# Side-chain replacements in a nanobody directed at a MoaD/ThiS family protein

The target was a MoaD/ThiS family protein from Candidatus Methanosuratincola sp.

Target sequence: MKVRVTYMAVLRGVSEIPEREIEFNGSTLGDLVEFLRATEPAALKSRMFDESSRMRADIVVFINDADSMLTGGMAAPLKDGDEVVFLPSVHGG

Starting nanobody, numbered sequentially along the chain: QVQLVESGGGLVQAGGSLRLSCAASGSISHIYSMGWYRQAPGKQRELVAAIISGRILYYADSVKGRFTLSRDNAKNTVYLQMNSLKPEDTAVYYCNVDTDGEYWGQGTQVTVSS

Predicted starting complex, target first:
Amino acid sequence: MKVRVTYMAVLRGVSEIPEREIEFNGSTLGDLVEFLRATEPAALKSRMFDESSRMRADIVVFINDADSMLTGGMAAPLKDGDEVVFLPSVHGG
Amino acid sequence: QVQLVESGGGLVQAGGSLRLSCAASGSISHIYSMGWYRQAPGKQRELVAAIISGRILYYADSVKGRFTLSRDNAKNTVYLQMNSLKPEDTAVYYCNVDTDGEYWGQGTQVTVSS
Repeated sequence: MKVRVTYMAVLRGVSEIPEREIEFNGSTLGDLVEFLRATEPAALKSRMFDESSRMRADIVVFINDADSMLTGGMAAPLKDGDEVVFLPSVHGG
Repeated sequence: QVQLVESGGGLVQAGGSLRLSCAASGSISHIYSMGWYRQAPGKQRELVAAIISGRILYYADSVKGRFTLSRDNAKNTVYLQMNSLKPEDTAVYYCNVDTDGEYWGQGTQVTVSS
């Protein structure tokens, strides 16, 4: 499936292409996050994932402008053409 | 180049209200987000409220229901209405604009006395 991924705040600053279409095999936010863990550059991964390779708890995710926690968190379903925004709520600068 | 002018901070008693404003000027291209961070001594700078992609309103859990972010698009200005203030809201509040780069105000002190 294909979704549009947007990185915001500090993630945007360390991303080579902070807004792009991502094609991956899966149907949930968790599947997308696993794909990004495997494919993104080290600079982005260090800001997005903790030492246990889990997405950092202070990252808020929006699916089509709605907080993903309202639709299942990592189990939240995705569809082709969905817009997924990653927003860290803590700034390390 | 983008310049941010902040105003509205100060000293207030617990339960009181303040309104922060931040006006952005200069060579402003596409705005990805506008909003407010805050930093208390010894803590990380945390996002308080933001308008993202011109439509998504984010609020930190600690301020939901008490703070309201609004924007005047004609003036490229954001406002943070801060009601029911608590001593834990004491911090330096920084305006932040993410456009062709990340820009910050100099910060405005908010002090909430008990």

All structures and binding outcomes described here were calculated, and none was measured.

1. The first variant carried S53L in CDR2, where the serine had made no lasting contact with the target. Predicted affinity was much higher, and the variant became the parent, the design on which further replacements were made. The leucine lay against the target's M8 and V85, probably helping by covering nonpolar strand surface that serine could not reach.

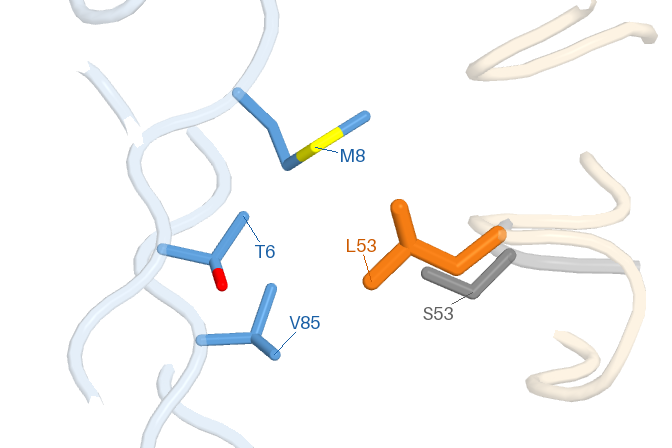
S53L beside target T6, M8 and V85, with the old side chain gray, the new one orange and target residues blue, as in all close-ups. These views use one predicted model apiece and draw its polar contacts as dashes; some don't hold up in repeat predictions, and the text doesn't count them.

2. In I52V+D98E, the CDR2 isoleucine had rested on target M8 and L87, while the CDR3 aspartate had only grazed A9 and R12. The pair was predicted to be advantageous and was carried forward. V52 retained M8 alone, and the nanobody's L53 gained target T6. E98 formed a hydrogen bond to the A9 backbone and lay along the helix residue R12 in a salt bridge. Glutamate's extra reach is a plausible cause, although the replacements were not separated.

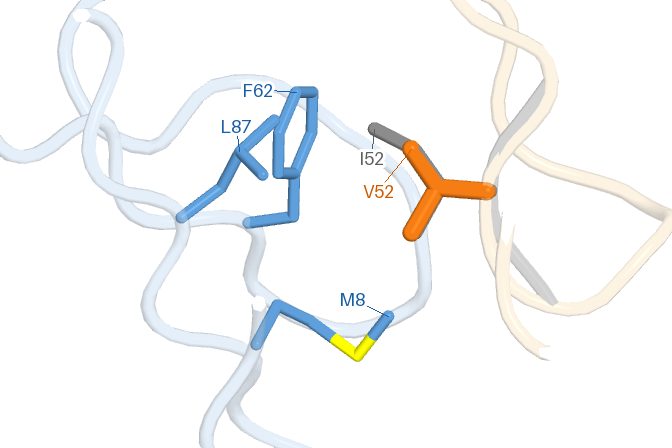
I52V with target M8, F62 and L87.

3. Y32H+R55K+E102M altered all three CDRs. Y32 had leaned on target R12, R55 had formed salt bridges with D65 and E83, and E102 had hydrogen-bonded to H91. Predicted affinity rose, making this the new parent. H32 added a hydrogen bond to R12, K55 preserved the salt bridges, and M102 settled against A9 in place of H91. Either the new polar bond or the new nonpolar contact could have contributed.

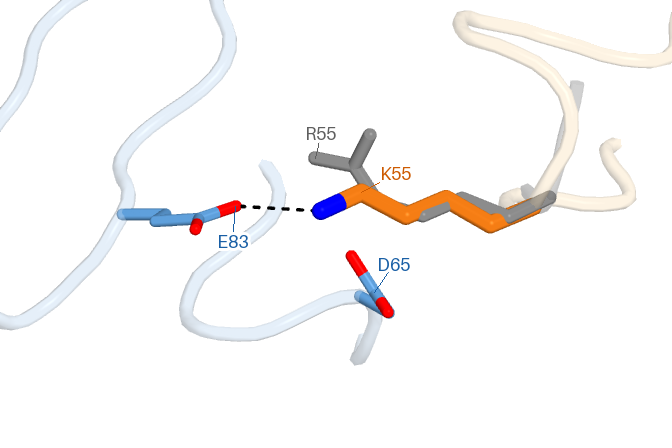
R55K with target D65 and E83.

4. L53F put an aromatic ring in place of the leucine that touched target T6, M8 and V85. The replacement was predicted to be damaging and was not kept. Phenylalanine reached T6 and M8 but lost V85, suggesting that a flat, rigid ring fitted this surface less well.

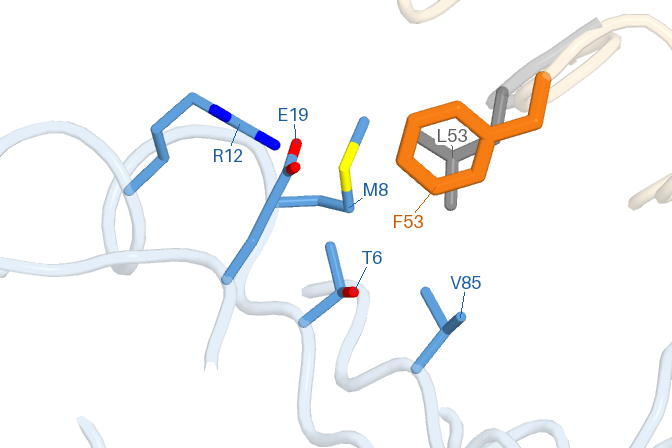
L53F with target T6, M8, R12, E19 and V85.

5. L53W+K55H+I56Y changed three CDR2 residues: the same leucine, the lysine paired with target D65 and E83, and an isoleucine lying on F62, D65 and V85. Predicted affinity was far lower, and the parent stood. No reliable binding geometry emerged. Three rings may have crowded the loop, but no contacts were available to show this.

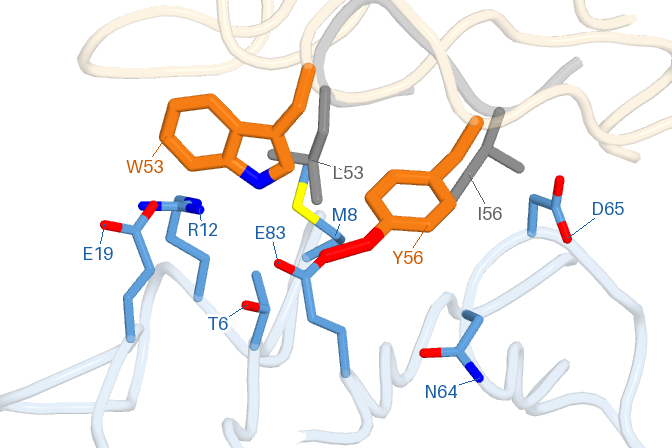
L53W and I56Y amid target T6, M8, R12, E19, N64, D65 and E83.

6. H32R+K55N+I56S replaced the histidine bonded to target R12, along with the same lysine and isoleucine. The combination was predicted to be severely damaging and was dropped. R32 formed a salt bridge with E19 but brought its positive charge close to R12. N55 scarcely reached D65, S56 kept only F62, and the nanobody's L53 and Y58 lost M8 and L87, respectively. Repulsion, lost ion pairs and thinner packing may all have played a part.

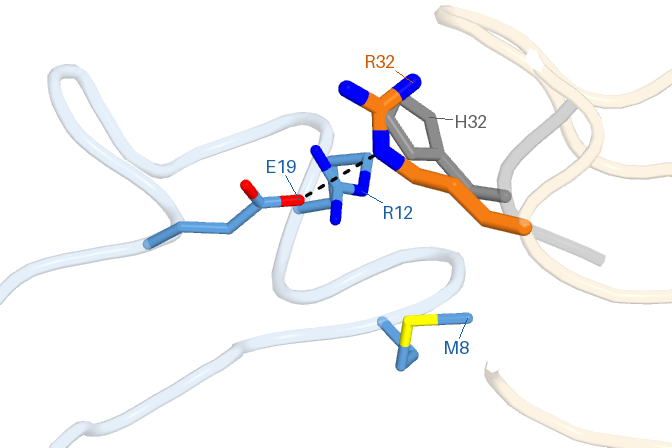
H32R with target M8, R12 and E19.

7. I56L exchanged the isoleucine on target F62, D65 and V85 for its isomer. Predicted affinity fell, so isoleucine stayed. Leucine touched the same residues, but the neighboring K55 lost its contact and salt bridge with D65. Moving the side-chain branch apparently disturbed how the loop met the target.

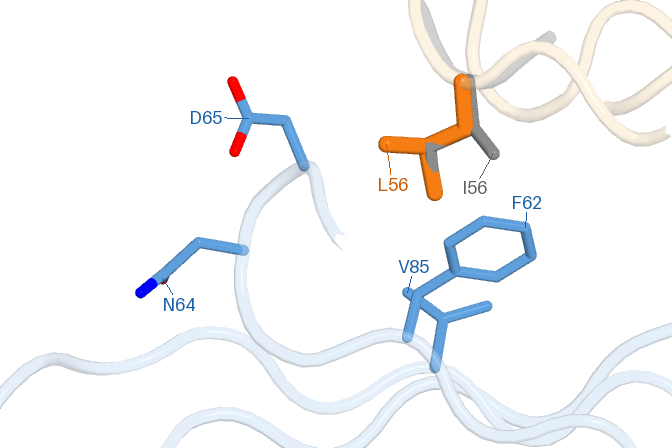
I56L with target F62, N64, D65 and V85.

8. L53Q+K55Y replaced the leucine on target T6, M8 and V85 and the lysine paired with D65 and E83. Together they were predicted to be advantageous, and the variant became the parent. Q53 touched T6, Y55 lay against N64, D65 and E83, and both hydrogen-bonded to E83. Elsewhere in the nanobody, H32 gained contact with M8 and a hydrogen bond to E19, while I56 traded D65 for N64. This network seems to have outweighed the lost salt bridges and leucine packing, though neither replacement can be credited alone.

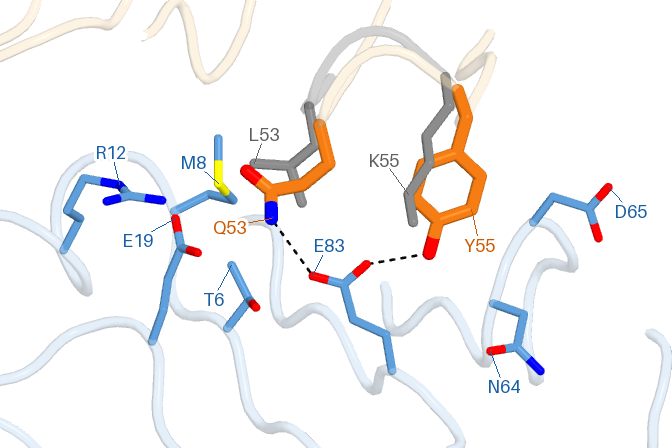
L53Q and K55Y amid target T6, M8, R12, E19, N64, D65 and E83.

9. In I56R+E98D, the isoleucine had contacted target F62, N64 and V85, and the glutamate had engaged A9 and R12. Predicted affinity dropped sharply, and neither was retained. R56 gained a salt bridge with E83 and a hydrogen bond to the N64 backbone but left V85. D98 held the A9 backbone yet lost R12, probably being too short. The nanobody's H32, Q53 and Y55 also lost E19, T6 and N64, respectively, so the new polar bonds came with widespread losses.

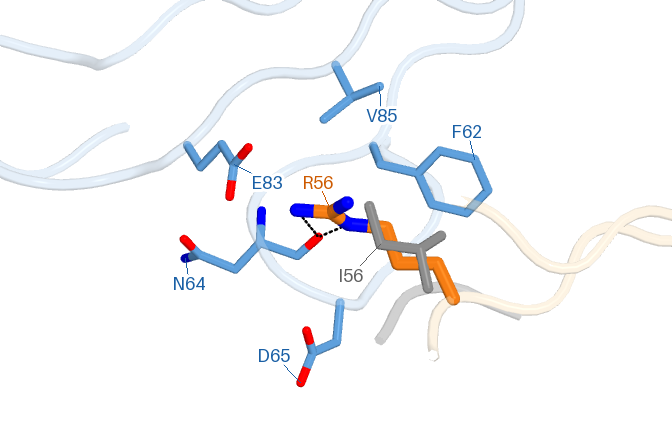
I56R with target F62, N64, D65, E83 and V85.

10. Y55N+M102F replaced the tyrosine on target N64, D65 and E83 and the methionine on A9. This pair was predicted to be strongly damaging, leaving the parent unchanged. F102 touched both A9 and H91, but N55 only brushed D65. The nanobody's H32 lost M8 and E19, and Q53 lost T6. Asparagine again looked too short for position 55, although the phenylalanine may share responsibility.

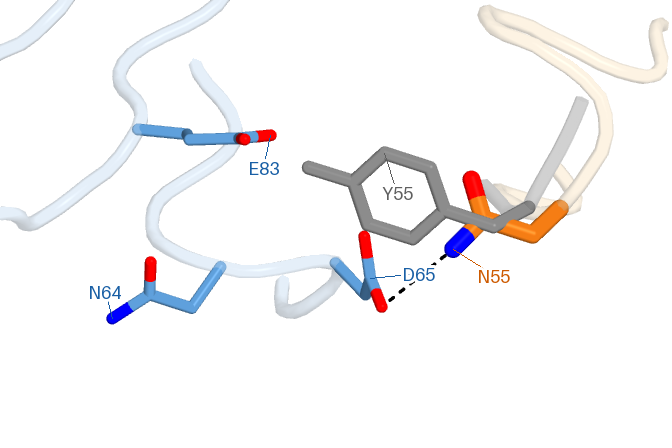
Y55N with target N64, D65 and E83.

11. Y55R restored the starting residue in place of the tyrosine that covered target N64, D65 and E83 and hydrogen-bonded to E83. Predicted affinity was lower, and tyrosine was kept. Arginine formed salt bridges with D65 and E83, but the nanobody's Q53 lost T6 and E83, and H32 lost its bond to E19. Despite the acidic surroundings, the neutral ring appeared to support the neighboring contacts better than a positive charge did.

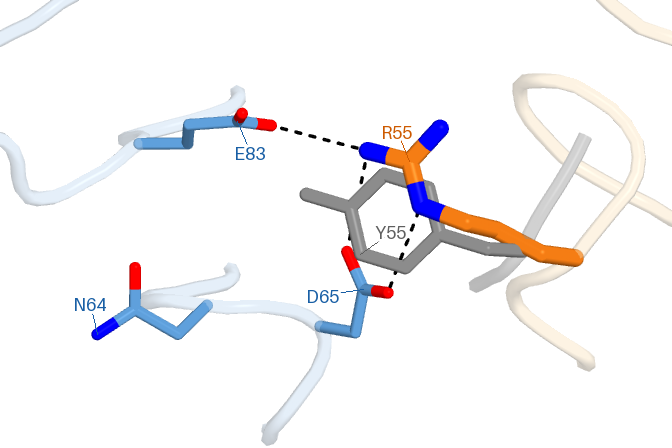
Y55R with target N64, D65 and E83.

12. S33T+Y58F+E98G changed a CDR1 serine that grazed target M8, a CDR2 tyrosine on V60, F62 and L87, and the glutamate bound to A9 and R12. The variant was set aside with a much lower predicted affinity. T33 and F58 made essentially their predecessors' contacts, whereas G98 made no stable contact, and the nanobody's H32 and Q53 lost E19 and T6. Removing the glutamate was the likeliest cause, though it was not tested alone.

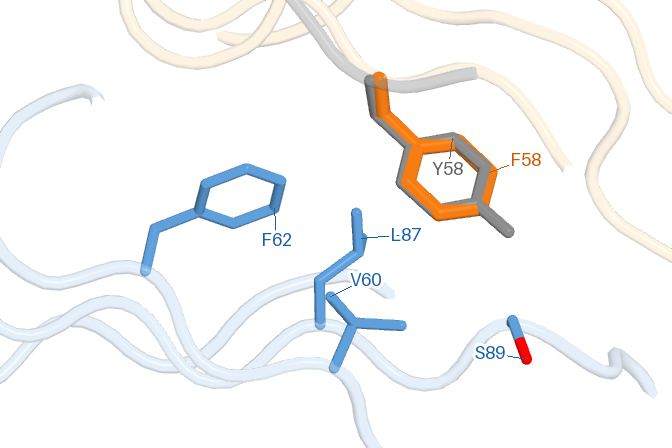
Y58F with target V60, F62, L87 and S89.

13. Y58V shortened the side chain spanning target V60, F62 and L87. It was predicted to be damaging and was not adopted. Valine kept F62 and L87 but missed V60, suggesting that this hydrophobic strand surface needed the breadth of a ring.

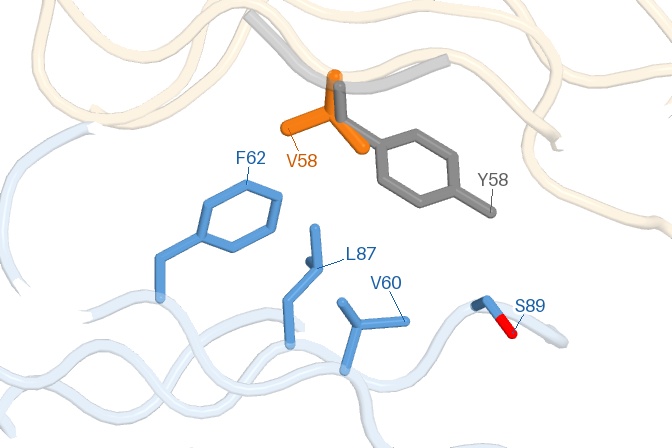
Y58V with target V60, F62, L87 and S89.

14. S33Y+E98M replaced the serine at the edge of target M8 and the glutamate engaging A9 and R12. A large loss of affinity was predicted, and the parent remained. The complex could not be modelled with confidence. Methionine cannot supply glutamate's salt bridge, and tyrosine may have been too bulky, but both explanations are conjecture.

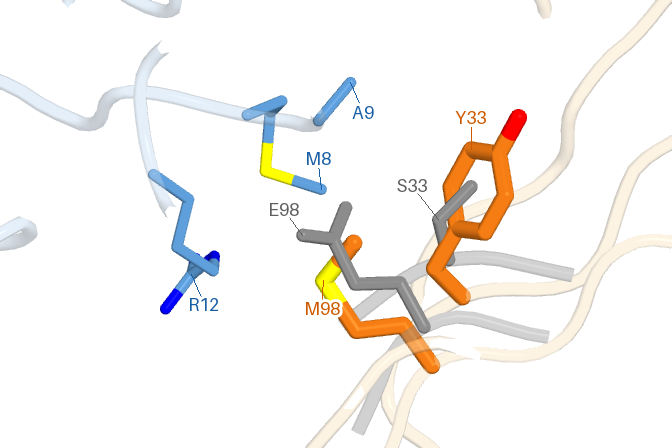
E98M and S33Y near target M8, A9 and R12, with the variant laid onto the parent's pose.

15. H32Y+M102E returned two positions to their starting residues. H32 had touched target M8 and hydrogen-bonded to R12 and E19, and M102 had rested on A9. Predicted affinity declined, so the reversions were discarded. Y32 contacted R12 and E19 without hydrogen bonds, E102 barely reached H91, and the nanobody's E98 lost its hold on R12. The smaller histidine may better accommodate the polar network around R12, although position 102 could also have mattered.

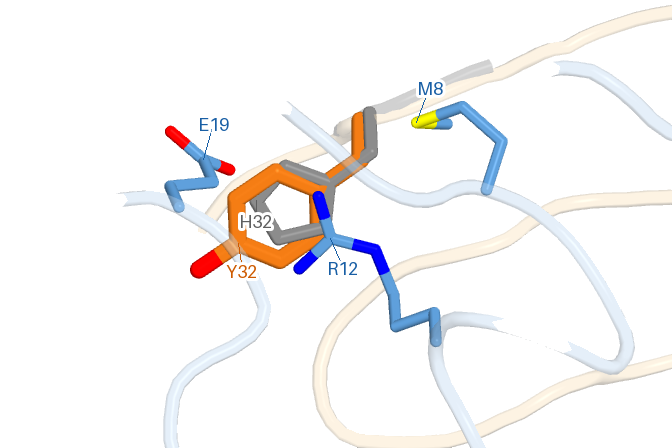
H32Y with target M8, R12 and E19.

16. V52K+Q53N replaced the valine on target M8 and the glutamine that touched T6 and bonded to E83. The pair was predicted to be highly damaging and was not carried forward. No dependable pose was obtained. A charge against nonpolar M8 and an amide with less reach toward E83 are possible, unconfirmed causes.

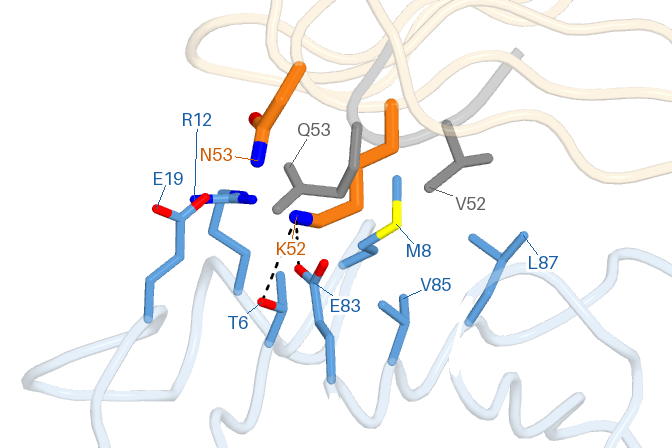
V52K and Q53N amid target T6, M8, R12, E19, E83, V85 and L87.

17. I56V+M102N shortened the isoleucine on target F62, N64 and V85 and put a polar residue in place of the methionine on A9. Predicted affinity was much lower, and the parent was retained. The pose was too uncertain to assign contacts, so reduced nonpolar packing at either site remains only a possibility.

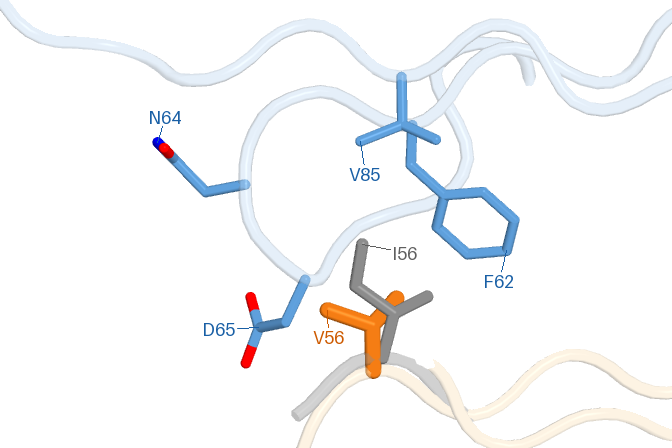
I56V near target F62, N64, D65 and V85, with the variant laid onto the parent's pose.

The best design overall was variant 8, which differed from the start by Y32H+I52V+S53Q+R55Y+D98E+E102M. Its interface was modelled with confidence, and its predicted affinity was far higher than that of the starting nanobody.

Final sequence: QVQLVESGGGLVQAGGSLRLSCAASGSISHIHSMGWYRQAPGKQRELVAAIVQGYILYYADSVKGRFTLSRDNAKNTVYLQMNSLKPEDTAVYYCNVETDGMYWGQGTQVTVSS

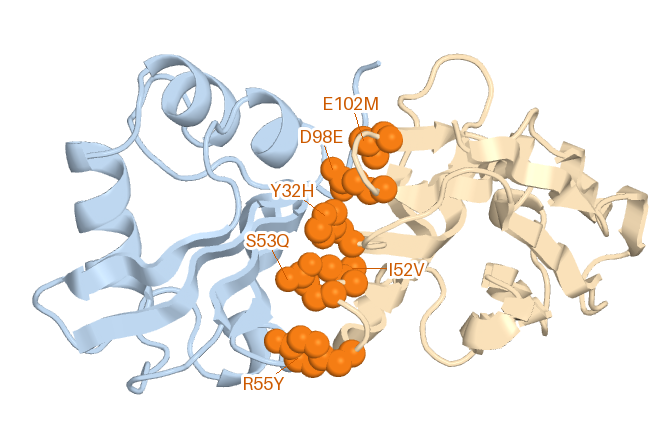
The final complex, with the target pale blue, the nanobody pale orange and the side chains that differ from the start as orange spheres.

For this target, the predictions favored nonpolar packing on the strands, bordered by hydrogen bonds. Target V60, F62, V85 and L87 were best covered by a broad ring at nanobody position 58 and isoleucine at 56, with valine at 52 resting on M8. Around target E83, glutamine at 53 and tyrosine at 55 together outperformed leucine and lysine. Around target A9, R12 and E19, the preferred set was histidine at 32, glutamate at 98 and methionine at 102, although these were only ever changed in combination with other replacements. The framework residues Y37, Q44, R45, L47 and W104 held the target's L87 to H91 segment, partly through backbone hydrogen bonds, and were never varied.

The predictions disfavored large rings at nanobody position 53, short side chains at 55, 58 and 98, departures from isoleucine at 56, and a positive charge beside target R12, with several of these judgments resting on combined replacements. They also argued against adding a salt bridge at the expense of neighboring packing and hydrogen bonds.